Designing a helical minibinder against a MerR family regulator

The target is a bacterial transcriptional regulator of the MerR family. The site is a largely helical surface, bordered by strands and loops, with a mix of aromatic, aliphatic and acidic side chains.

Target sequence: MHRRWTVGALSEMLGIAAPTLRTWERRYGVGPTFRTTGGHRRYTIIDADRVATMARFIEDGLSAHDAADRVKRLAPHELAAIVGSGPEGLRASGHEQAVFEILAGTKEFDAAKVQSVAENAIARFGIEEAWDEVIAPAMIEVGVQWADGRLGVASEHLVTAGILSALRAAAHEHPTRGPSRVVLACIEEEQHKLPIVALGAALAKRGHPWTELGARLPIESLEAFVTSSSPAAVFLWASYVGPSEEDLVRLESLGRSTRLLLGGTGWPDGMATSHSLSQAAAQLHEALSQPPTLMPWPNPMSSPRSKGPSPTSG

Starting binder: MSEEDREKERAFETFLSLMWAVEWMRANRDKLSPYMKRVLEKAEELLEIYEEFRRRRREEEEE

This is the structural model for those sequences.
Amino acid sequence: MHRRWTVGALSEMLGIAAPTLRTWERRYGVGPTFRTTGGHRRYTIIDADRVATMARFIEDGLSAHDAADRVKRLAPHELAAIVGSGPEGLRASGHEQAVFEILAGTKEFDAAKVQSVAENAIARFGIEEAWDEVIAPAMIEVGVQWADGRLGVASEHLVTAGILSALRAAAHEHPTRGPSRVVLACIEEEQHKLPIVALGAALAKRGHPWTELGARLPIESLEAFVTSSSPAAVFLWASYVGPSEEDLVRLESLGRSTRLLLGGTGWPDGMATSHSLSQAAAQLHEALSQPPTLMPWPNPMSSPRSKGPSPTSG
Amino acid sequence: MSEEDREKERAFETFLSLMWAVEWMRANRDKLSPYMKRVLEKAEELLEIYEEFRRRRREEEEE
Repeated sequence: MHRRWTVGALSEMLGIAAPTLRTWERRYGVGPTFRTTGGHRRYTIIDADRVATMARFIEDGLSAHDAADRVKRLAPHELAAIVGSGPEGLRASGHEQAVFEILAGTKEFDAAKVQSVAENAIARFGIEEAWDEVIAPAMIEVGVQWADGRLGVASEHLVTAGILSALRAAAHEHPTRGPSRVVLACIEEEQHKLPIVALGAALAKRGHPWTELGARLPIESLEAFVTSSSPAAVFLWASYVGPSEEDLVRLESLGRSTRLLLGGTGWPDGMATSHSLSQAAAQLHEALSQPPTLMPWPNPMSSPRSKGPSPTSG
Repeated sequence: MSEEDREKERAFETFLSLMWAVEWMRANRDKLSPYMKRVLEKAEELLEIYEEFRRRRREEEEE
């Protein structure tokens, strides 16, 4: 079960006139972020909290412009704390219940239950909130129980498989069409792809096609793909260890040909990385909003050249 | 490296793939529900266990 509101339903719930809600969306960008398969817009729980917080700030004396700017900088939990939307603890109870059910399914070796609970959490809370407050917490708990001997490695594999399936299903609920302008991959040293699968689901929900090249992608393969497809952005994940010094130099060079975005804790200190699934999705959305004709013509890789080594066909 | 050590390393790598959420929890620590505060505490403990595992492995390989 998921909570979604039309403008009219949210208007009734919060006591804010529907024309006001439409003006806040149009003028200040504070509005519904969910779109049904029929193309209808709906307020999520987070959207409702943002609207309620904006109303509270205006009531406290801020202009609509300043209130909108402030609510857009607040994290979902900060919004919830300010307005207390709905019964206190209802959202936390829903997160905790979903985590409990994932753990129960894991202990029962019921991958279908893990998948179903995760899918329902994504539908109810959205992929970004479900990642932060359901999926990751459930997997952290499995990790703790594994580390202290209460669960075996088969349980970790099962929960990971169920979550992966749920993320794939969530992406499928929002089919996209047309050529992909964004690439999602993990560096060659990285075998765990859940973050880029979650990011794909977040992009699908925003209507953006993507190409997932998966885990353990050799730098040569990434270079070849970028050369042949000229993506608007490439997102790379590294959580465990970063790329070699040689690969870092090659990635720096690649960043001159495409917008390169990084996530995970495996990158050297001082490199700019995304700090959340939401931030990564927003950064990719921004990159995809730029015109595709920003690159010079003709593309140097399409010209015969005798300078420097080129990738060779094997 | 022992099979047990390889299993530990794989499990820690799965945990590190969740660090986006751990970073989100850290940034929002004062606003977390009591349950989520316990989750964050468990994540921090697991990270400490991992860093000790990594330190011991590096020392053994540099011997």

The 63-residue binder met the site with two helices, and every residue numbered above 63 here is the target's. All structures and binding outcomes were computed, and none was measured. Each trial mutated the baseline, the best design up to that point.

Trial 1. T14K, W24K and V39F changed both helices. In helix 1, Thr14 had hydrogen-bonded to target Glu156 and His192, and Trp24 had lain against Asp132 and Glu133. In helix 2, Val39 had contacted Pro137 and Ile140. Together the changes sharply decreased predicted affinity. No reliable pose emerged, so lost hydrogen bonds and crowding by phenylalanine remained only possible explanations.

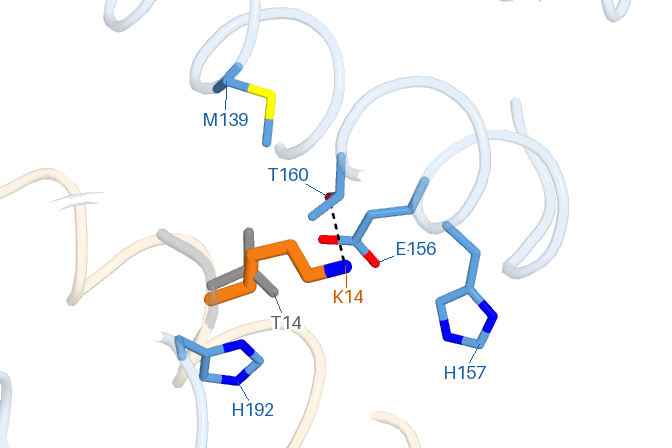
T14K near target Glu156 and His192, with the old side chain gray, the new one orange and target residues blue. These views use one predicted model apiece and draw its polar contacts as dashes; the text goes by what most predictions agree on, which may be fewer bonds.

Trial 2. K8W, W20Q and W24I all fell in helix 1. Lys8 had touched target Trp146, and Trp24 the acidic pair. Trp20 had filled a pocket including Pro195, Phe235, Trp237 and Leu277, hydrogen-bonding to Ser274. The computed verdict was greatly reduced binding. Again the binder could not be placed with confidence, plausibly in part because glutamine cannot fill a tryptophan's pocket.

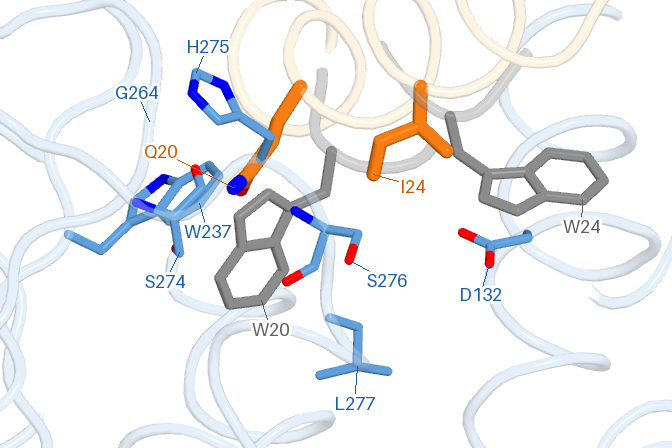
W20Q and W24I, overlaid on the baseline pose, near target Asp132, Trp237 and Ser274.

Trial 3. E7Q altered a helix 1 residue that grazed target Trp146 and Val153, and R54I a helix 2 residue without a stable contact. On this prediction, binding would be about the same. Gln7 stayed peripheral and Ile54 only brushed Tyr240, so neither was kept.

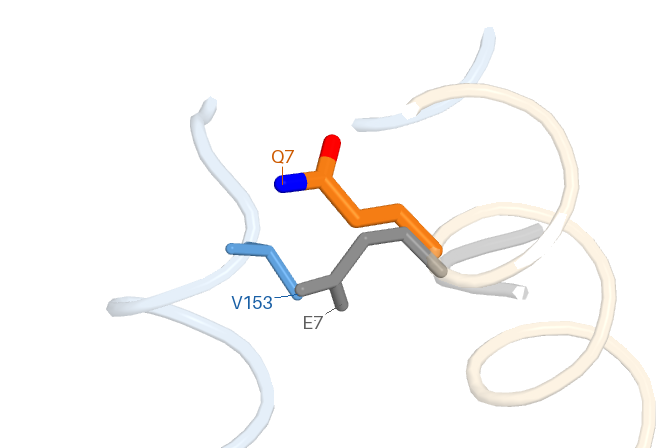
E7Q beside target Val153.

Trial 4. L46I and Y50L changed helix 2, where Leu46 had rested on target Gly143 and Tyr50 on Tyr240. In the model, the binder appeared much worse at binding. Ile46 shifted to Val144, Leu50 made no lasting contact, and binder Met36 lost Glu133. Either the missing aromatic contact or the branched isoleucine's different fit could have been responsible.

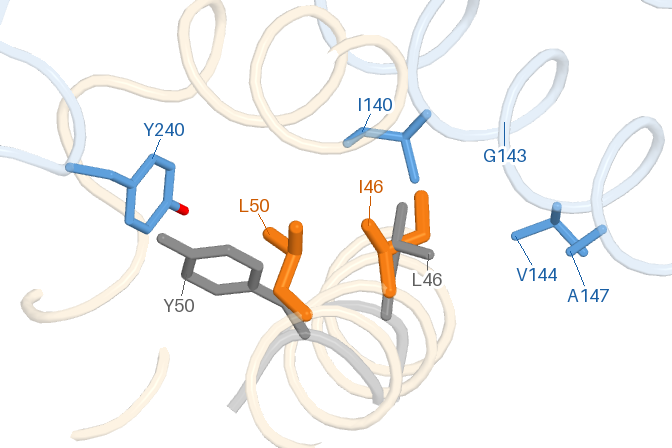
L46I and Y50L near target Gly143, Val144 and Tyr240.

Trial 5. M19Q replaced a helix 1 methionine lying against target Thr265. The change did not appreciably alter predicted affinity and was not kept. Glutamine preserved the contact, suggesting that a flexible chain of similar length sufficed even when polar.

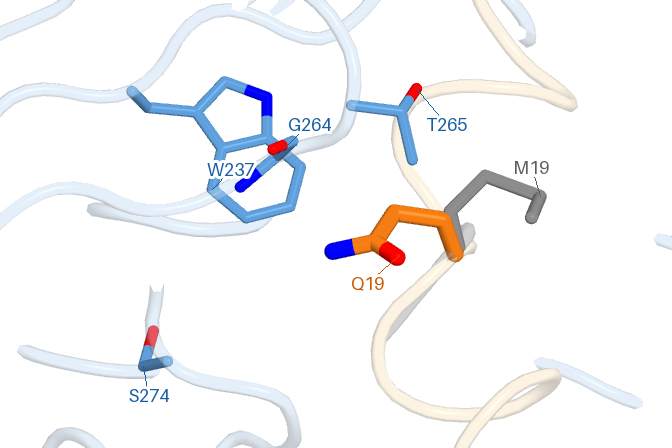
M19Q near target Trp237 and Thr265.

Trial 6. M36F replaced a helix 2 residue touching target Glu133 and Pro137. The modelled verdict was reduced binding. Phe36 kept both partners and added His95 and Glu96, while binder Leu18 gained Ile140 and Met25 lost Pro137. The rigid ring may have disturbed the neighboring fit despite touching more of the target.

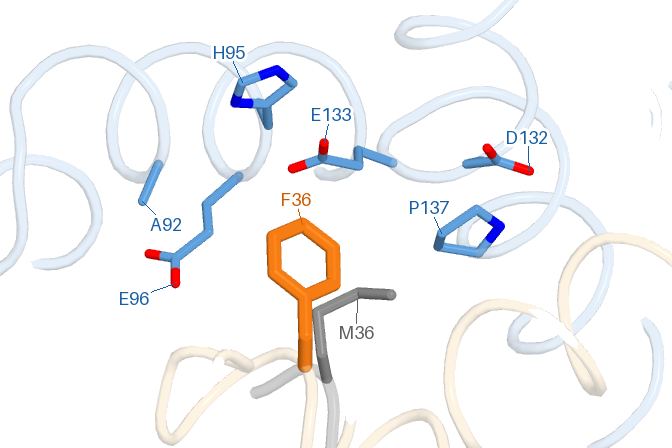
M36F among target His95, Glu96, Glu133 and Pro137.

Trial 7. F15M and V22I changed helix 1 near target Ile140, which Phe15 had pressed against and Val22 had only skimmed. The pair was predicted to make binding essentially no different. Met15 lost steady contact while Ile22 settled against Ile140, perhaps an even trade. The baseline stood.

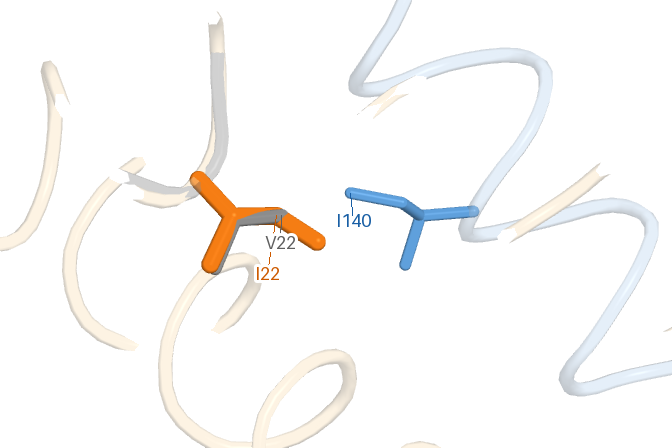
V22I beside target Ile140.

Trial 8. Y35F removed the hydroxyl from a helix 2 ring lying against target Glu96 and Val99. The binder appeared better at binding in the model, and this became the baseline. Phe35 kept both contacts, and binder Arg38 gained a salt bridge to Glu96. The hydroxyl had made no hydrogen bond to the target, so removing it may have eased packing and favored that ion pair.

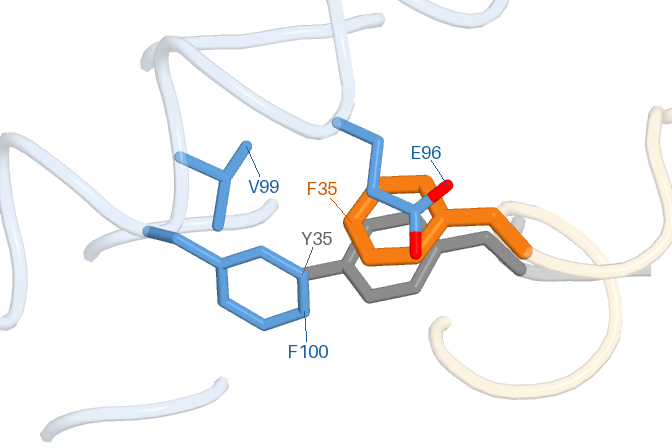
Y35F near target Glu96, Val99 and Phe100.

Trial 9. E7Y and L16F put aromatic rings into helix 1. Glu7 had grazed target Val153, and Leu16 had contacted Ser239 and Tyr240. Predicted affinity was about unchanged, and neither was retained. Phe16 kept the same partners, while Tyr7 lay against Trp146 and Val153 and hydrogen-bonded to both, the latter through its backbone. The contacts did not explain why this brought no gain.

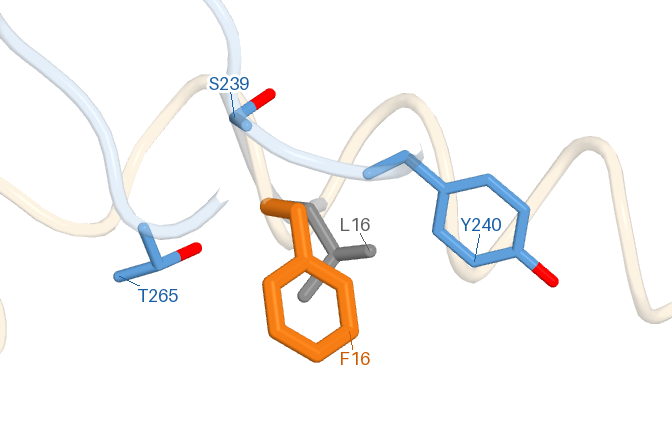
L16F near target Ser239, Tyr240 and Thr265.

Trial 10. A21W enlarged a helix 1 alanine that just reached target Trp131, Asp132 and Ala136. The computed result was greatly reduced binding. Trp21 hydrogen-bonded to the Asp132 backbone and pressed against Ala136, Pro137 and Ile140. Farther off, binder Glu9 and Glu13 lost Tyr240, although Thr14 and Glu51 gained hydrogen bonds. The bulky ring probably pushed the helix out of position.

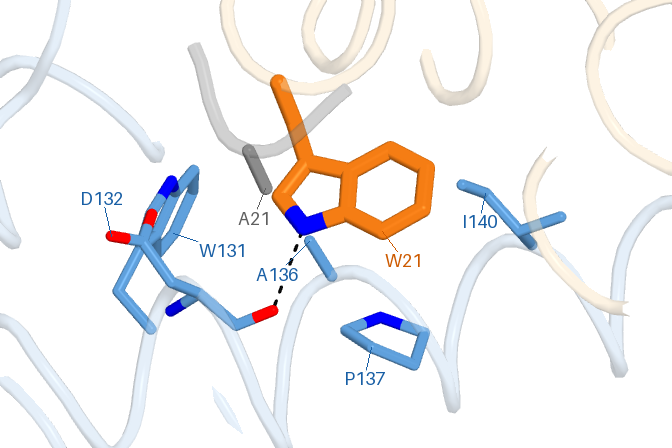
A21W among target Trp131, Asp132, Ala136, Pro137 and Ile140.

Trial 11. E13Q and E51R each removed a negative charge. Glu13 in helix 1 had hydrogen-bonded to target Gln191 and touched His192 and Tyr240, whereas Glu51 in helix 2 had no stable partner. On this prediction, binding would be stronger, and both mutations were carried forward. Gln13 touched the same residues without that hydrogen bond, Arg51 stayed free, and binder Arg10 gained His192. A less negative binder may suit this acidic site, but the contributions could not be separated.

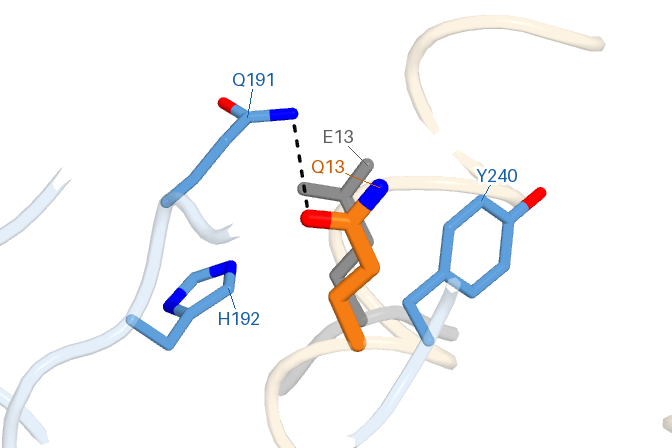
E13Q near target Gln191, His192 and Tyr240.

Trial 12. W24H, F35N and K42Y came together. Trp24 had lain against target Asp132 and Glu133, and Phe35 against Glu96, Val99 and Phe100. Lys42, in helix 2, had touched Val144 and formed a salt bridge with Glu141. The modelled binder appeared worse at binding. His24 hydrogen-bonded to Glu133, but Asn35 kept only Glu96 and Tyr42 could not form the salt bridge. Binder Met25 and Met36 also lost contacts. These losses likely outweighed the new bond.

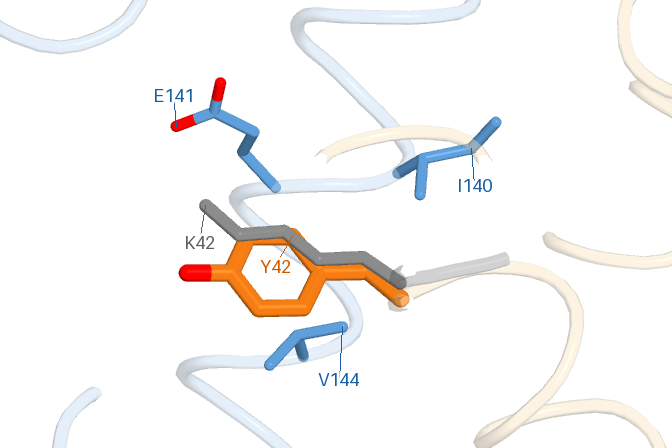
K42Y near target Ile140, Glu141 and Val144.

Trial 13. A11D replaced a helix 1 alanine touching target Trp146, while A27L and E41R changed residues without stable target contacts. The combination sharply decreased predicted affinity. Leu27 and Arg41 remained unengaged. Asp11 kept Trp146 and hydrogen-bonded to His157 but sat close to Glu156, and binder Lys8, Glu9 and Arg10 each lost a contact. Repulsion between the carboxylates was the likeliest cause.

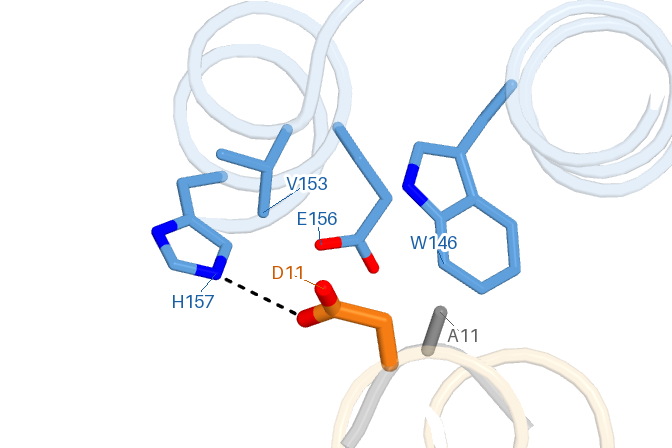
A11D among target Trp146, Val153, Glu156 and His157.

Trial 14. Q13M, M19Y and R54L were combined. Gln13 had contacted target Gln191, His192 and Tyr240, and Met19 had touched Thr265. Arg54 by now hydrogen-bonded to Tyr240. The verdict from the model was much weaker binding. Met13 kept only His192, Tyr19 stayed on Thr265, and Leu54 scarcely reached Tyr240. Binder Glu9 and Leu16 lost contacts with the same loop, and Phe15 moved from Ile140 to Met139 and Val142. A looser hold on the Tyr240 loop may explain the decline.

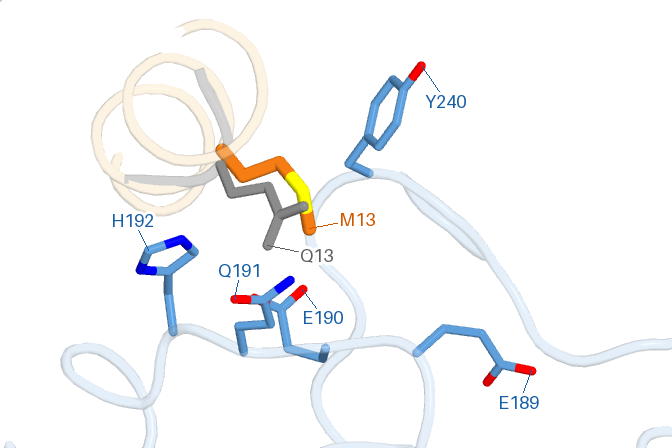
Q13M near target Gln191, His192 and Tyr240.

Trial 15. R10H and A11I changed helix 1, where Arg10 had touched target His157 and His192, and Ala11 had touched Trp146. L47Y changed a helix 2 residue without a steady partner. The set was predicted to make binding stronger and became the baseline. His10 hydrogen-bonded to Glu156 and His157, Ile11 extended to Val153 and Glu156, and Tyr47 remained unengaged. Binder Glu7 and Arg54 gained hydrogen bonds to Trp146 and the Tyr240 backbone, respectively, while Gln13 lost Gln191 and Val39 lost Ile140. A closer fit at positions 10 and 11 probably helped, though neither was tested alone.

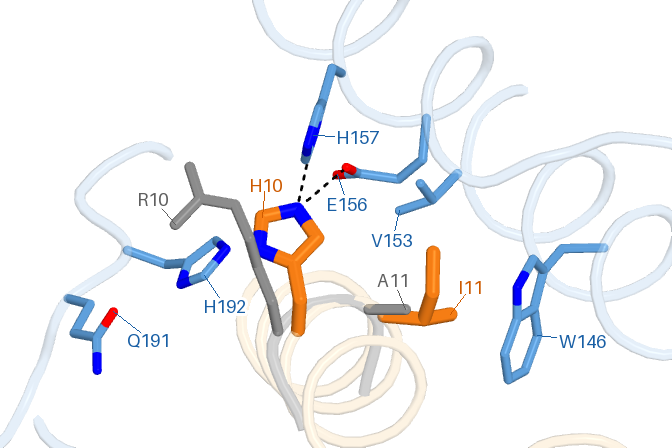
R10H and A11I near target Trp146, Val153, Glu156, His157 and His192.

Trial 16. K8V, W20S and W24T shortened side chains in helix 1. Lys8 had touched target Trp146, Trp20 had filled its pocket, and Trp24 had contacted Asp132, Glu133 and Ser276. In the model, the binder appeared far worse at binding. Val8 kept Trp146, but Ser20 and Thr24 made only glancing contacts, and binder Glu7 and Glu23 lost hydrogen bonds. Removing the tryptophans probably left space that small polar residues could not fill.

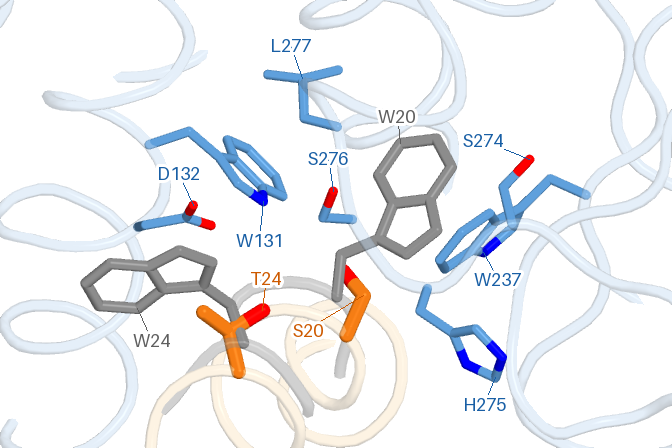
W20S and W24T near target Asp132, Trp237, Ser274 and Ser276.

The best design came from trial 15 and carried R10H, A11I, E13Q, Y35F, L47Y and E51R. It was predicted to bind far better than the starting binder, with a confidently modelled interface.

Final binder: MSEEDREKEHIFQTFLSLMWAVEWMRANRDKLSPFMKRVLEKAEELYEIYREFRRRRREEEEE

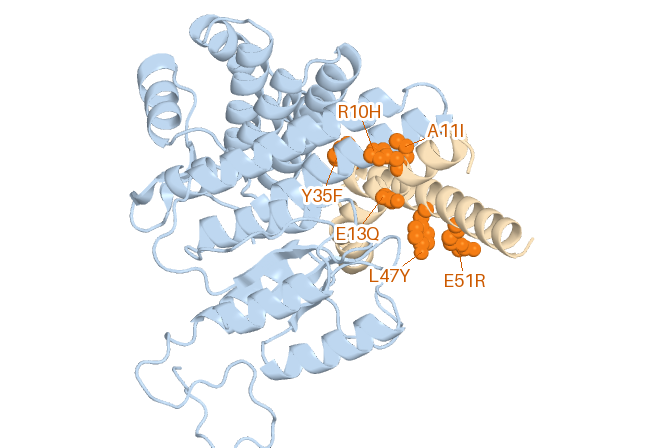
The final complex, with the target pale blue, the binder pale orange and side chains that differ from the start as orange spheres.

Along binder helix 1, the predictions favor Trp20 in the pocket by target Phe235 and Trp237, with Trp24 against Asp132 and Glu133, although neither was mutated alone. They favor the hydrogen bonders His10 and Thr14 facing Glu156, nonpolar Ile11 against Trp146 and Val153, neutral polar Gln13 by His192, and a small residue at position 21. Along helix 2, they favor Phe35 against Val99, flexible Met36 by Pro137, and Arg38 and Lys42 paired with Glu96 and Glu141. Leu46 over Gly143, and Tyr50 and Arg54 by Tyr240, complete the favored interface. They argue against an acid at position 11, bulky rings at 21 or 36, shrinking the tryptophans, and giving up contacts with the Tyr240 loop.